Interviewer: What is the target, and where does the binder sit?

Designer: It is an N-acetyltransferase from Pseudomonadota. A 65-residue helical minibinder lies against several of its strands and nearby loops. Every structure and outcome here is computed rather than measured.

Interviewer: The target sequence is: MEIRREDSDQKGRYVYRPDPDGPEAELTFSKLGKSQIIIDHTGVPDDFRGQGVGVALVARAVEDARHDGIRITPLCPFAAAQFRRHPDWHDVLAK

The starting binder, our first reference, is: QPTKQELLEEAKRFYEEAKRRGASEEFLEYVNSLIKMIQALPENPSDREIALEVAMLAYLKRRFN

A model of the two together, with the target as the first chain:
Amino acid sequence: MEIRREDSDQKGRYVYRPDPDGPEAELTFSKLGKSQIIIDHTGVPDDFRGQGVGVALVARAVEDARHDGIRITPLCPFAAAQFRRHPDWHDVLAK
Amino acid sequence: QPTKQELLEEAKRFYEEAKRRGASEEFLEYVNSLIKMIQALPENPSDREIALEVAMLAYLKRRFN
């Protein structure tokens, strides 16, 4: 599953768009300082239902946070639920 | 829901209080990032457009206390 990351100064997002003319799933985040992101929205169109795209978006954010020494606050309900289901991701949770 | 200006003033007051009470530089950077995000809002944001920043200020206040 090919997920791309897009960054601006204050925000960023992870994007799944397998067909350039088709639907897009995203997870958006806000940057707090240099050391934390807030996951504020996860949007997965019905076209991707049952494919694990939402979980994969959160998993990529966790992977990148580990690599970069960043902490995550999952403000979005979907992301919060995924962290509850994945105790092995709790090393990147913001305190 | 606060106006943009009310939220901005509240965030700036919180920054100064946190600094007075010895918040870490890292925590102060978090509050400053939020201030910048509030500043980037439209001048008369809808409730939907400001809701995230309202929630983030509440989160930082809880974390600090």

Binder Ser33 rests on target Leu32 and hydrogen-bonds to Gly33's backbone. Binder Met56 covers target Ser30 and Leu32, and binder Arg63 grazes target Gln36, Ala94 and Lys95. Give me a call on S33H, M56S and R63E: keep, cut, or indifferent?

Designer: Cut; predicted binding worsens sharply. No reliable pose emerges, and the three effects cannot be separated.

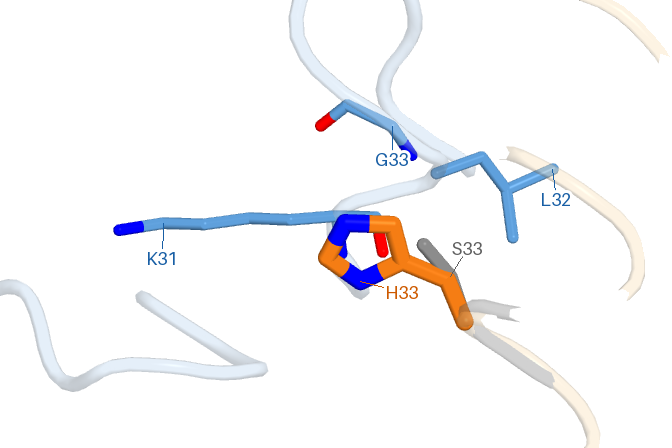
S33H overlaid on the reference pose, old side chain gray, new orange, and target Lys31, Leu32 and Gly33 blue. Here and below, any dashes link polar atoms that lie close in one sampled model; the discussion ignores those that don't recur across predictions.

Interviewer: Binder Glu26 and Tyr30 hydrogen-bond to target Ser35, and the tyrosine lies against target Leu32 and Gln36. What do E26Y and Y30T do to affinity?

Designer: Lower it greatly, as modelled, leaving placement uncertain. Replacing both partners of Ser35 may be responsible.

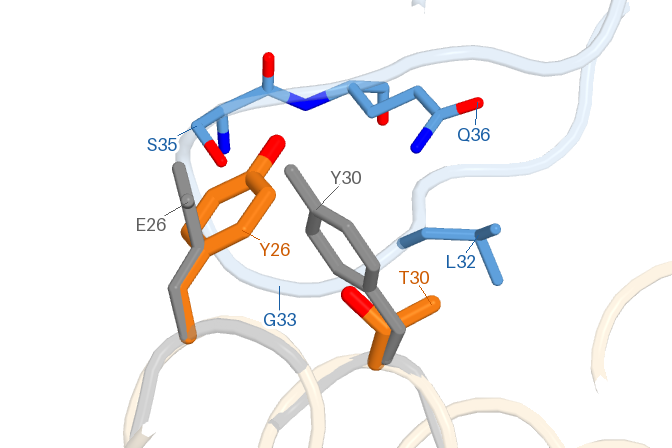
E26Y and Y30T overlaid on the reference pose, with target Leu32, Ser35 and Gln36.

Interviewer: Is the interaction likely to be reinforced by S33L, replacing the serine against target Leu32 and Gly33?

Designer: No, it is predicted to be undermined. The pose changes, and the leucine meets target Leu75. It cannot make serine's side-chain hydrogen bond and probably needs more room.

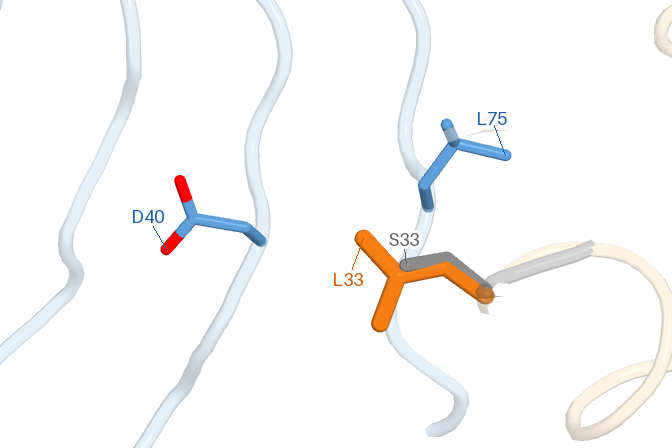
S33L with target Asp40 and Leu75, the old binder overlaid on the new pose.

Interviewer: Binder Leu52 leans on target Asp40, while binder Leu60 brushes target Leu32. Keep or cut L52F with L60V?

Designer: Cut; computed binding is far worse. Without a dependable pose, contacts cannot say why.

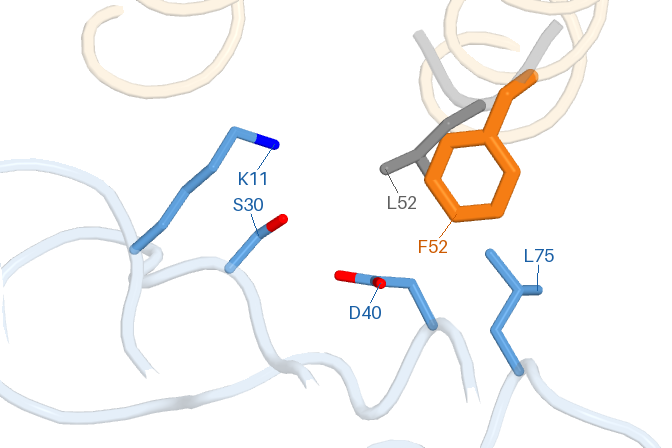
L52F overlaid on the reference pose, with target Lys11, Asp40 and Leu75.

Interviewer: Binder Tyr59 hydrogen-bonds to target Gln36 and Thr73, also resting on the latter. What does Y59W do to affinity?

Designer: Lowers predicted affinity steeply, with no settled placement. Tryptophan may be too bulky here.

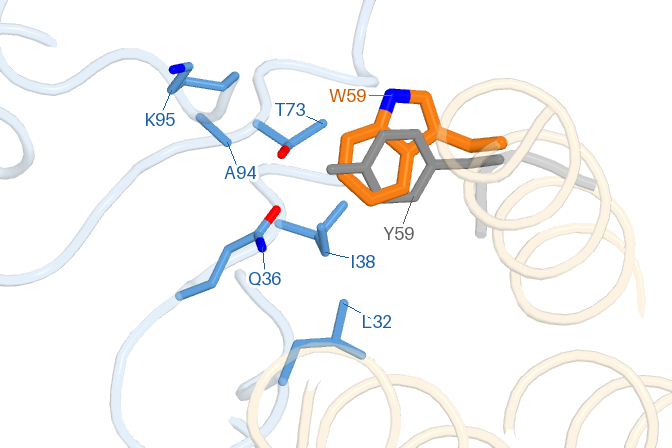
Y59W with target Gln36, Ile38 and Thr73.

Interviewer: Binder Met56 covers target Ser30 and Leu32, and binder Leu60 just reaches Leu32. Are M56V and L60F likely to reinforce the interaction?

Designer: No, the prediction is much weaker and the pose uncertain. Shrinking one side chain while enlarging its neighbor may spoil the fit around Leu32.

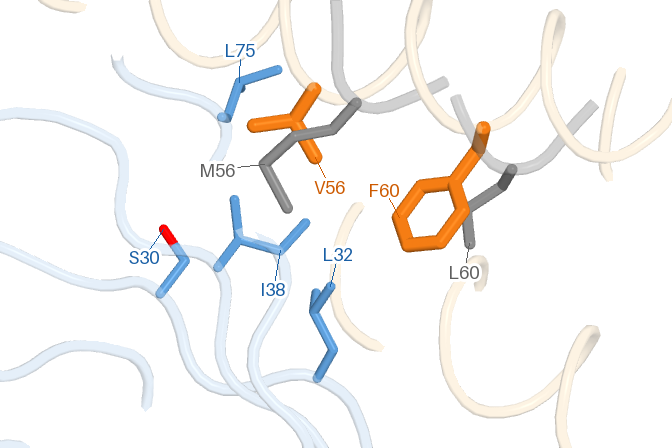
M56V and L60F with target Ser30, Leu32 and Ile38.

Interviewer: This round combines Y30D, A40G and Y59V. The tyrosines engage target Leu32, Ser35, Gln36 and Thr73; the alanine skims target Gln10. Your call?

Designer: Cut; modelled binding worsens greatly, with no trustworthy pose. Lost tyrosine contacts or a helix loosened by glycine could contribute.

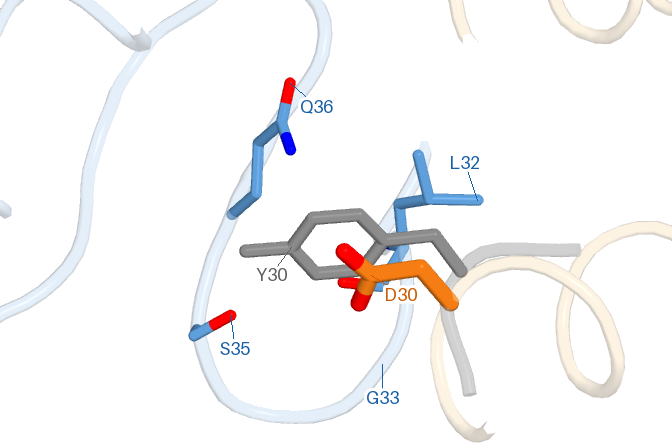
Y30D with target Leu32, Ser35 and Gln36.

Interviewer: Binder Ser33 holds target Leu32 and Gly33, and binder Glu53 grazes target Lys11. How do S33M and E53Q affect affinity?

Designer: Expected affinity drops sharply, and placement is unresolved. Crowding at binder position 33 is plausible, though the lost charge may also matter.

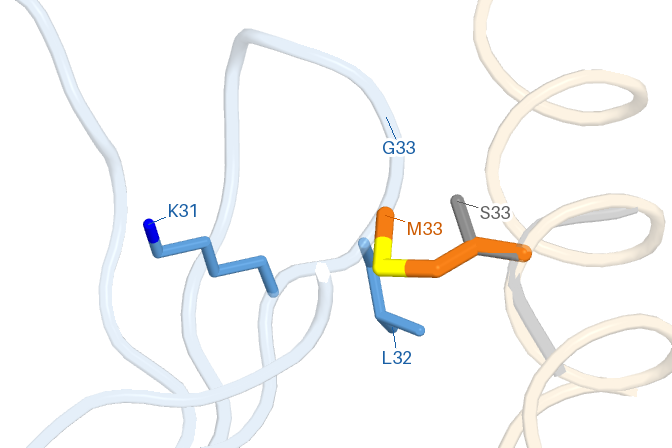
S33M overlaid on the reference pose, with target Leu32 and Gly33.

Interviewer: Is S33V alone likely to reinforce that contact with target Leu32 and Gly33?

Designer: No, the modelled interaction is severely undermined, with no convincing pose. Even valine fares badly, suggesting that serine's small size, its hydroxyl, or both matter.

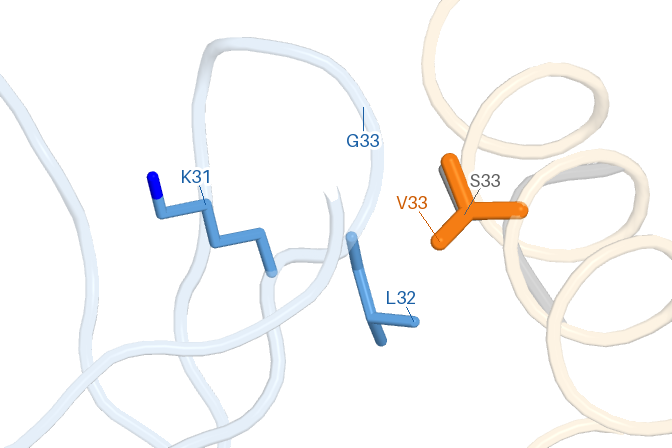
S33V overlaid on the reference pose, with target Leu32 and Gly33.

Interviewer: Binder Arg63 only skims target Gln36, Ala94 and Lys95. Keep, cut, or indifferent on R63Q?

Designer: Keep; predicted binding improves, and this becomes the reference. The glutamine merely brushes Lys95, so new contacts don't explain it. Removing a positive charge near that lysine may ease repulsion.

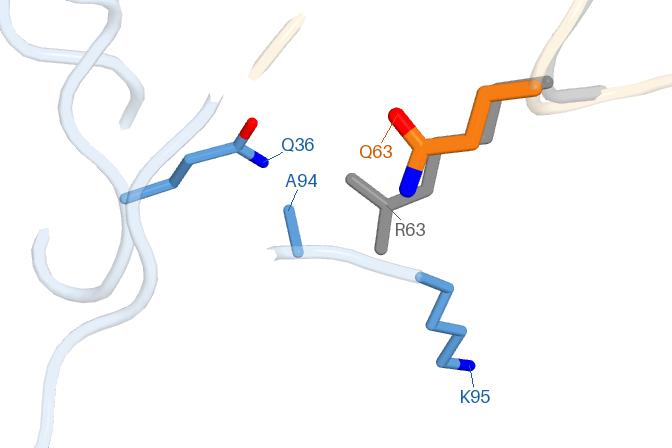
R63Q with target Gln36, Ala94 and Lys95.

Interviewer: Binder Tyr30 engages target Leu32, Ser35 and Gln36; binder Met56 covers target Ser30 and Leu32; binder Arg62 has no steady partner. What do Y30D, M56I and R62G do to affinity?

Designer: Lower it greatly, as computed. Binder Asp30, Ile56 and now Leu60 all meet target Leu32, and the aspartate hydrogen-bonds to target Gln36. But position 30 loses its bond to target Ser35, and glycine may destabilize the third helix; either could explain the drop.

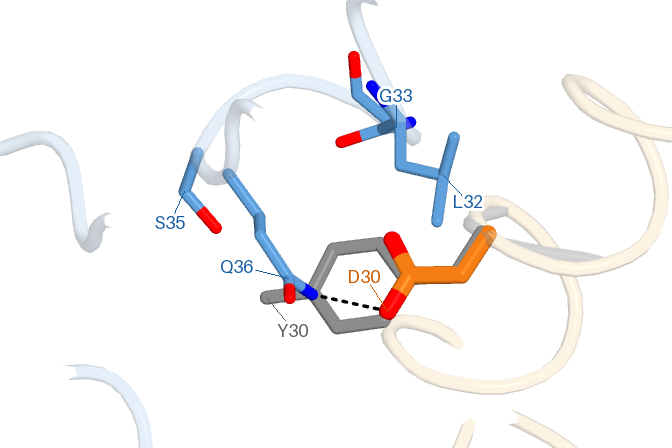
Y30D with target Leu32, Gly33, Ser35 and Gln36.

Interviewer: Binder Met37 lies against target Gln10 and Ser30, while binder Gln39 has no consistent contact. Are M37N and Q39E likely to reinforce things?

Designer: No, binding is predicted to be heavily undermined. The pose is unreliable and the cause unclear.

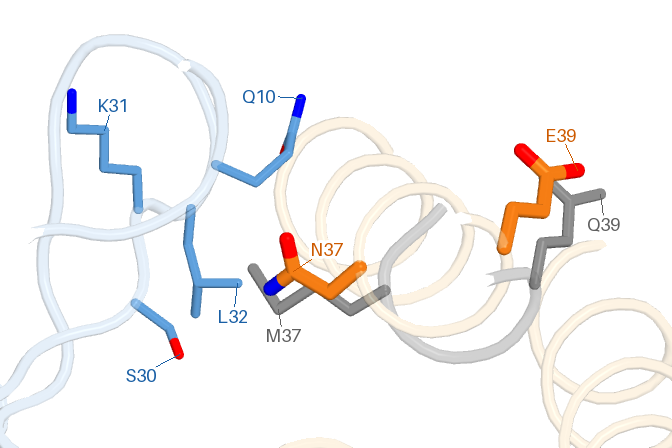
M37N and Q39E with target Gln10 and Ser30.

Interviewer: Binder Met56 still covers target Ser30 and Leu32. Binder Tyr59 bonds to target Gln36 and Thr73 and presses on Ile38 and Thr73. Your call on M56I with Y59N?

Designer: Keep; predicted binding improves greatly, giving a new reference. Binder Ile56 sits against target Leu32 and Ile38, while binder Asn59 grazes target Thr73 and Leu75. Binder Tyr30 gains packing with target Ser35, binder Leu60 with target Leu32, and binder Gln63 bonds to target Gln36, though binder Met37 leaves target Gln10. Removing the ring may let isoleucine settle onto the hydrophobic patch, but neither substitution is isolated.

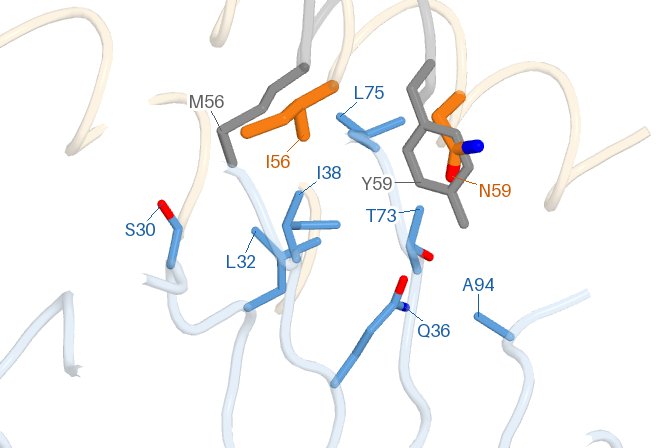
M56I and Y59N with target Leu32, Ile38, Thr73 and Leu75.

Interviewer: Binder Tyr30 now contacts target Leu32, Ser35 and Gln36; binder Met37 meets target Ser30; binder Asn59 grazes target Thr73 and Leu75. What do Y30Q, M37S and N59T do to affinity?

Designer: Raise it, as modelled, so all three enter the reference. Binder Gln30 stays on target Leu32 and hydrogen-bonds to both Ser35 and Gln36, while binder Ser37 and Thr59 touch only lightly. Binder Glu26 gains packing with target Ser35, binder Glu53 forms a salt bridge with target Lys11, and binder Arg62 bonds to target Lys95's backbone. This wider polar network may explain the joint gain.

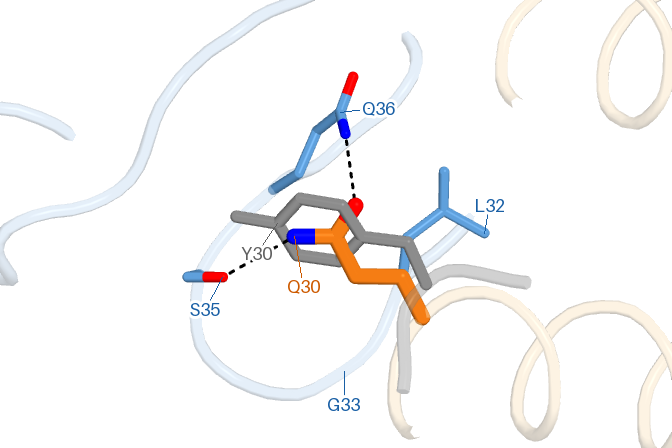
Y30Q with target Leu32, Ser35 and Gln36.

Interviewer: Binder Gln30 bridges target Ser35 and Gln36, and binder Thr59 skims target Ile38, Thr73 and Leu75. Are Q30N and T59I likely to reinforce the interaction?

Designer: No, it is predicted to weaken. The isoleucine packs against Ile38 and Thr73, but the shorter asparagine misses Gln36, and binder Gln63 loses a hydrogen bond to target Thr73. Those bonds seem to outweigh the added packing.

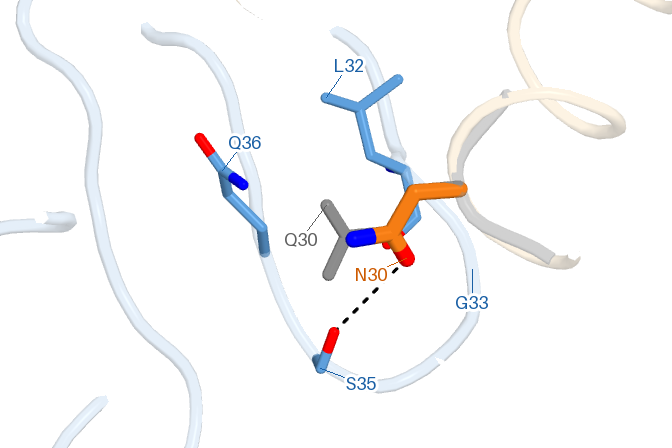
Q30N with target Leu32, Ser35 and Gln36.

Interviewer: Binder Glu29 brushes target Gly33, and binder Lys36 rests on target Gln10. Keep or cut E29I with K36R?

Designer: Cut; expected binding is far worse, with no credible pose to explain it.

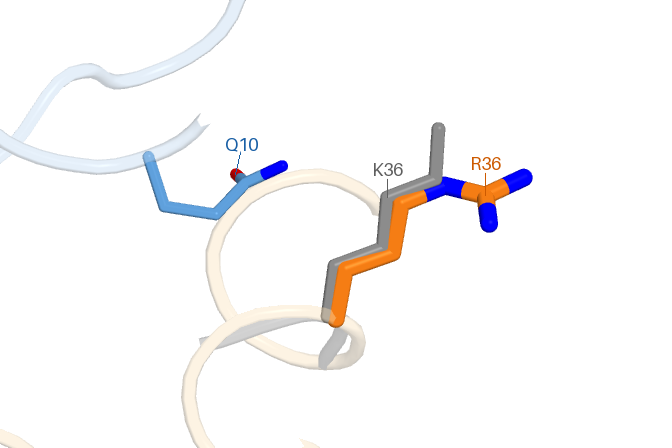
K36R overlaid on the reference pose, with target Gln10.

Interviewer: Which design ranks best overall?

Designer: The one carrying Y30Q, M37S, M56I, Y59T and R63Q. It ranks far above the start, with a confidently predicted interface: QPTKQELLEEAKRFYEEAKRRGASEEFLEQVNSLIKSIQALPENPSDREIALEVAILATLKRQFN

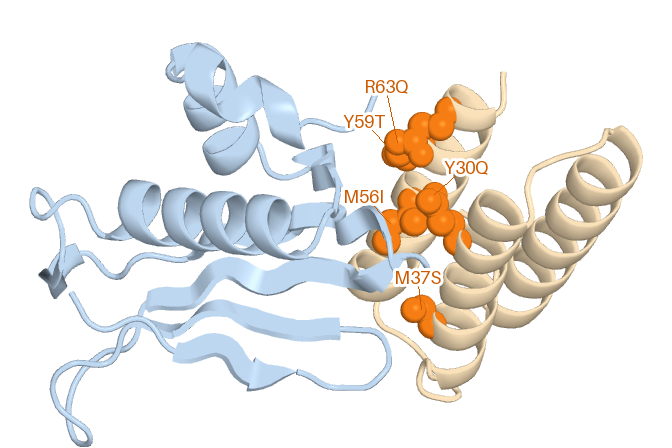
The final complex, target pale blue and binder pale orange, with side chains that differ from the start as orange spheres.

Interviewer: What does this target want from a binder?

Designer: The predictions favor aliphatic packing surrounded by polar contacts. Binder Ile56 and Leu60 cover target Leu32, the isoleucine also reaches target Ile38, and binder Leu52 rests on target Asp40. Around them, they favor a small serine at binder position 33 for target Gly33's backbone, glutamate at 26 for target Ser35, and glutamines at 30 and 63 to span target Ser35, Gln36 and Thr73. At the edges, binder Lys36, Glu53 and Arg62 meet target Gln10, Lys11 and Lys95 respectively, and small polar residues suffice at binder positions 37 and 59.

The clearest things to avoid on the binder are larger hydrophobic residues at 33, tryptophan at 59 and arginine at 63. Side chains shorter than glutamine at 30 also look unfavorable, though they appear only alongside other substitutions.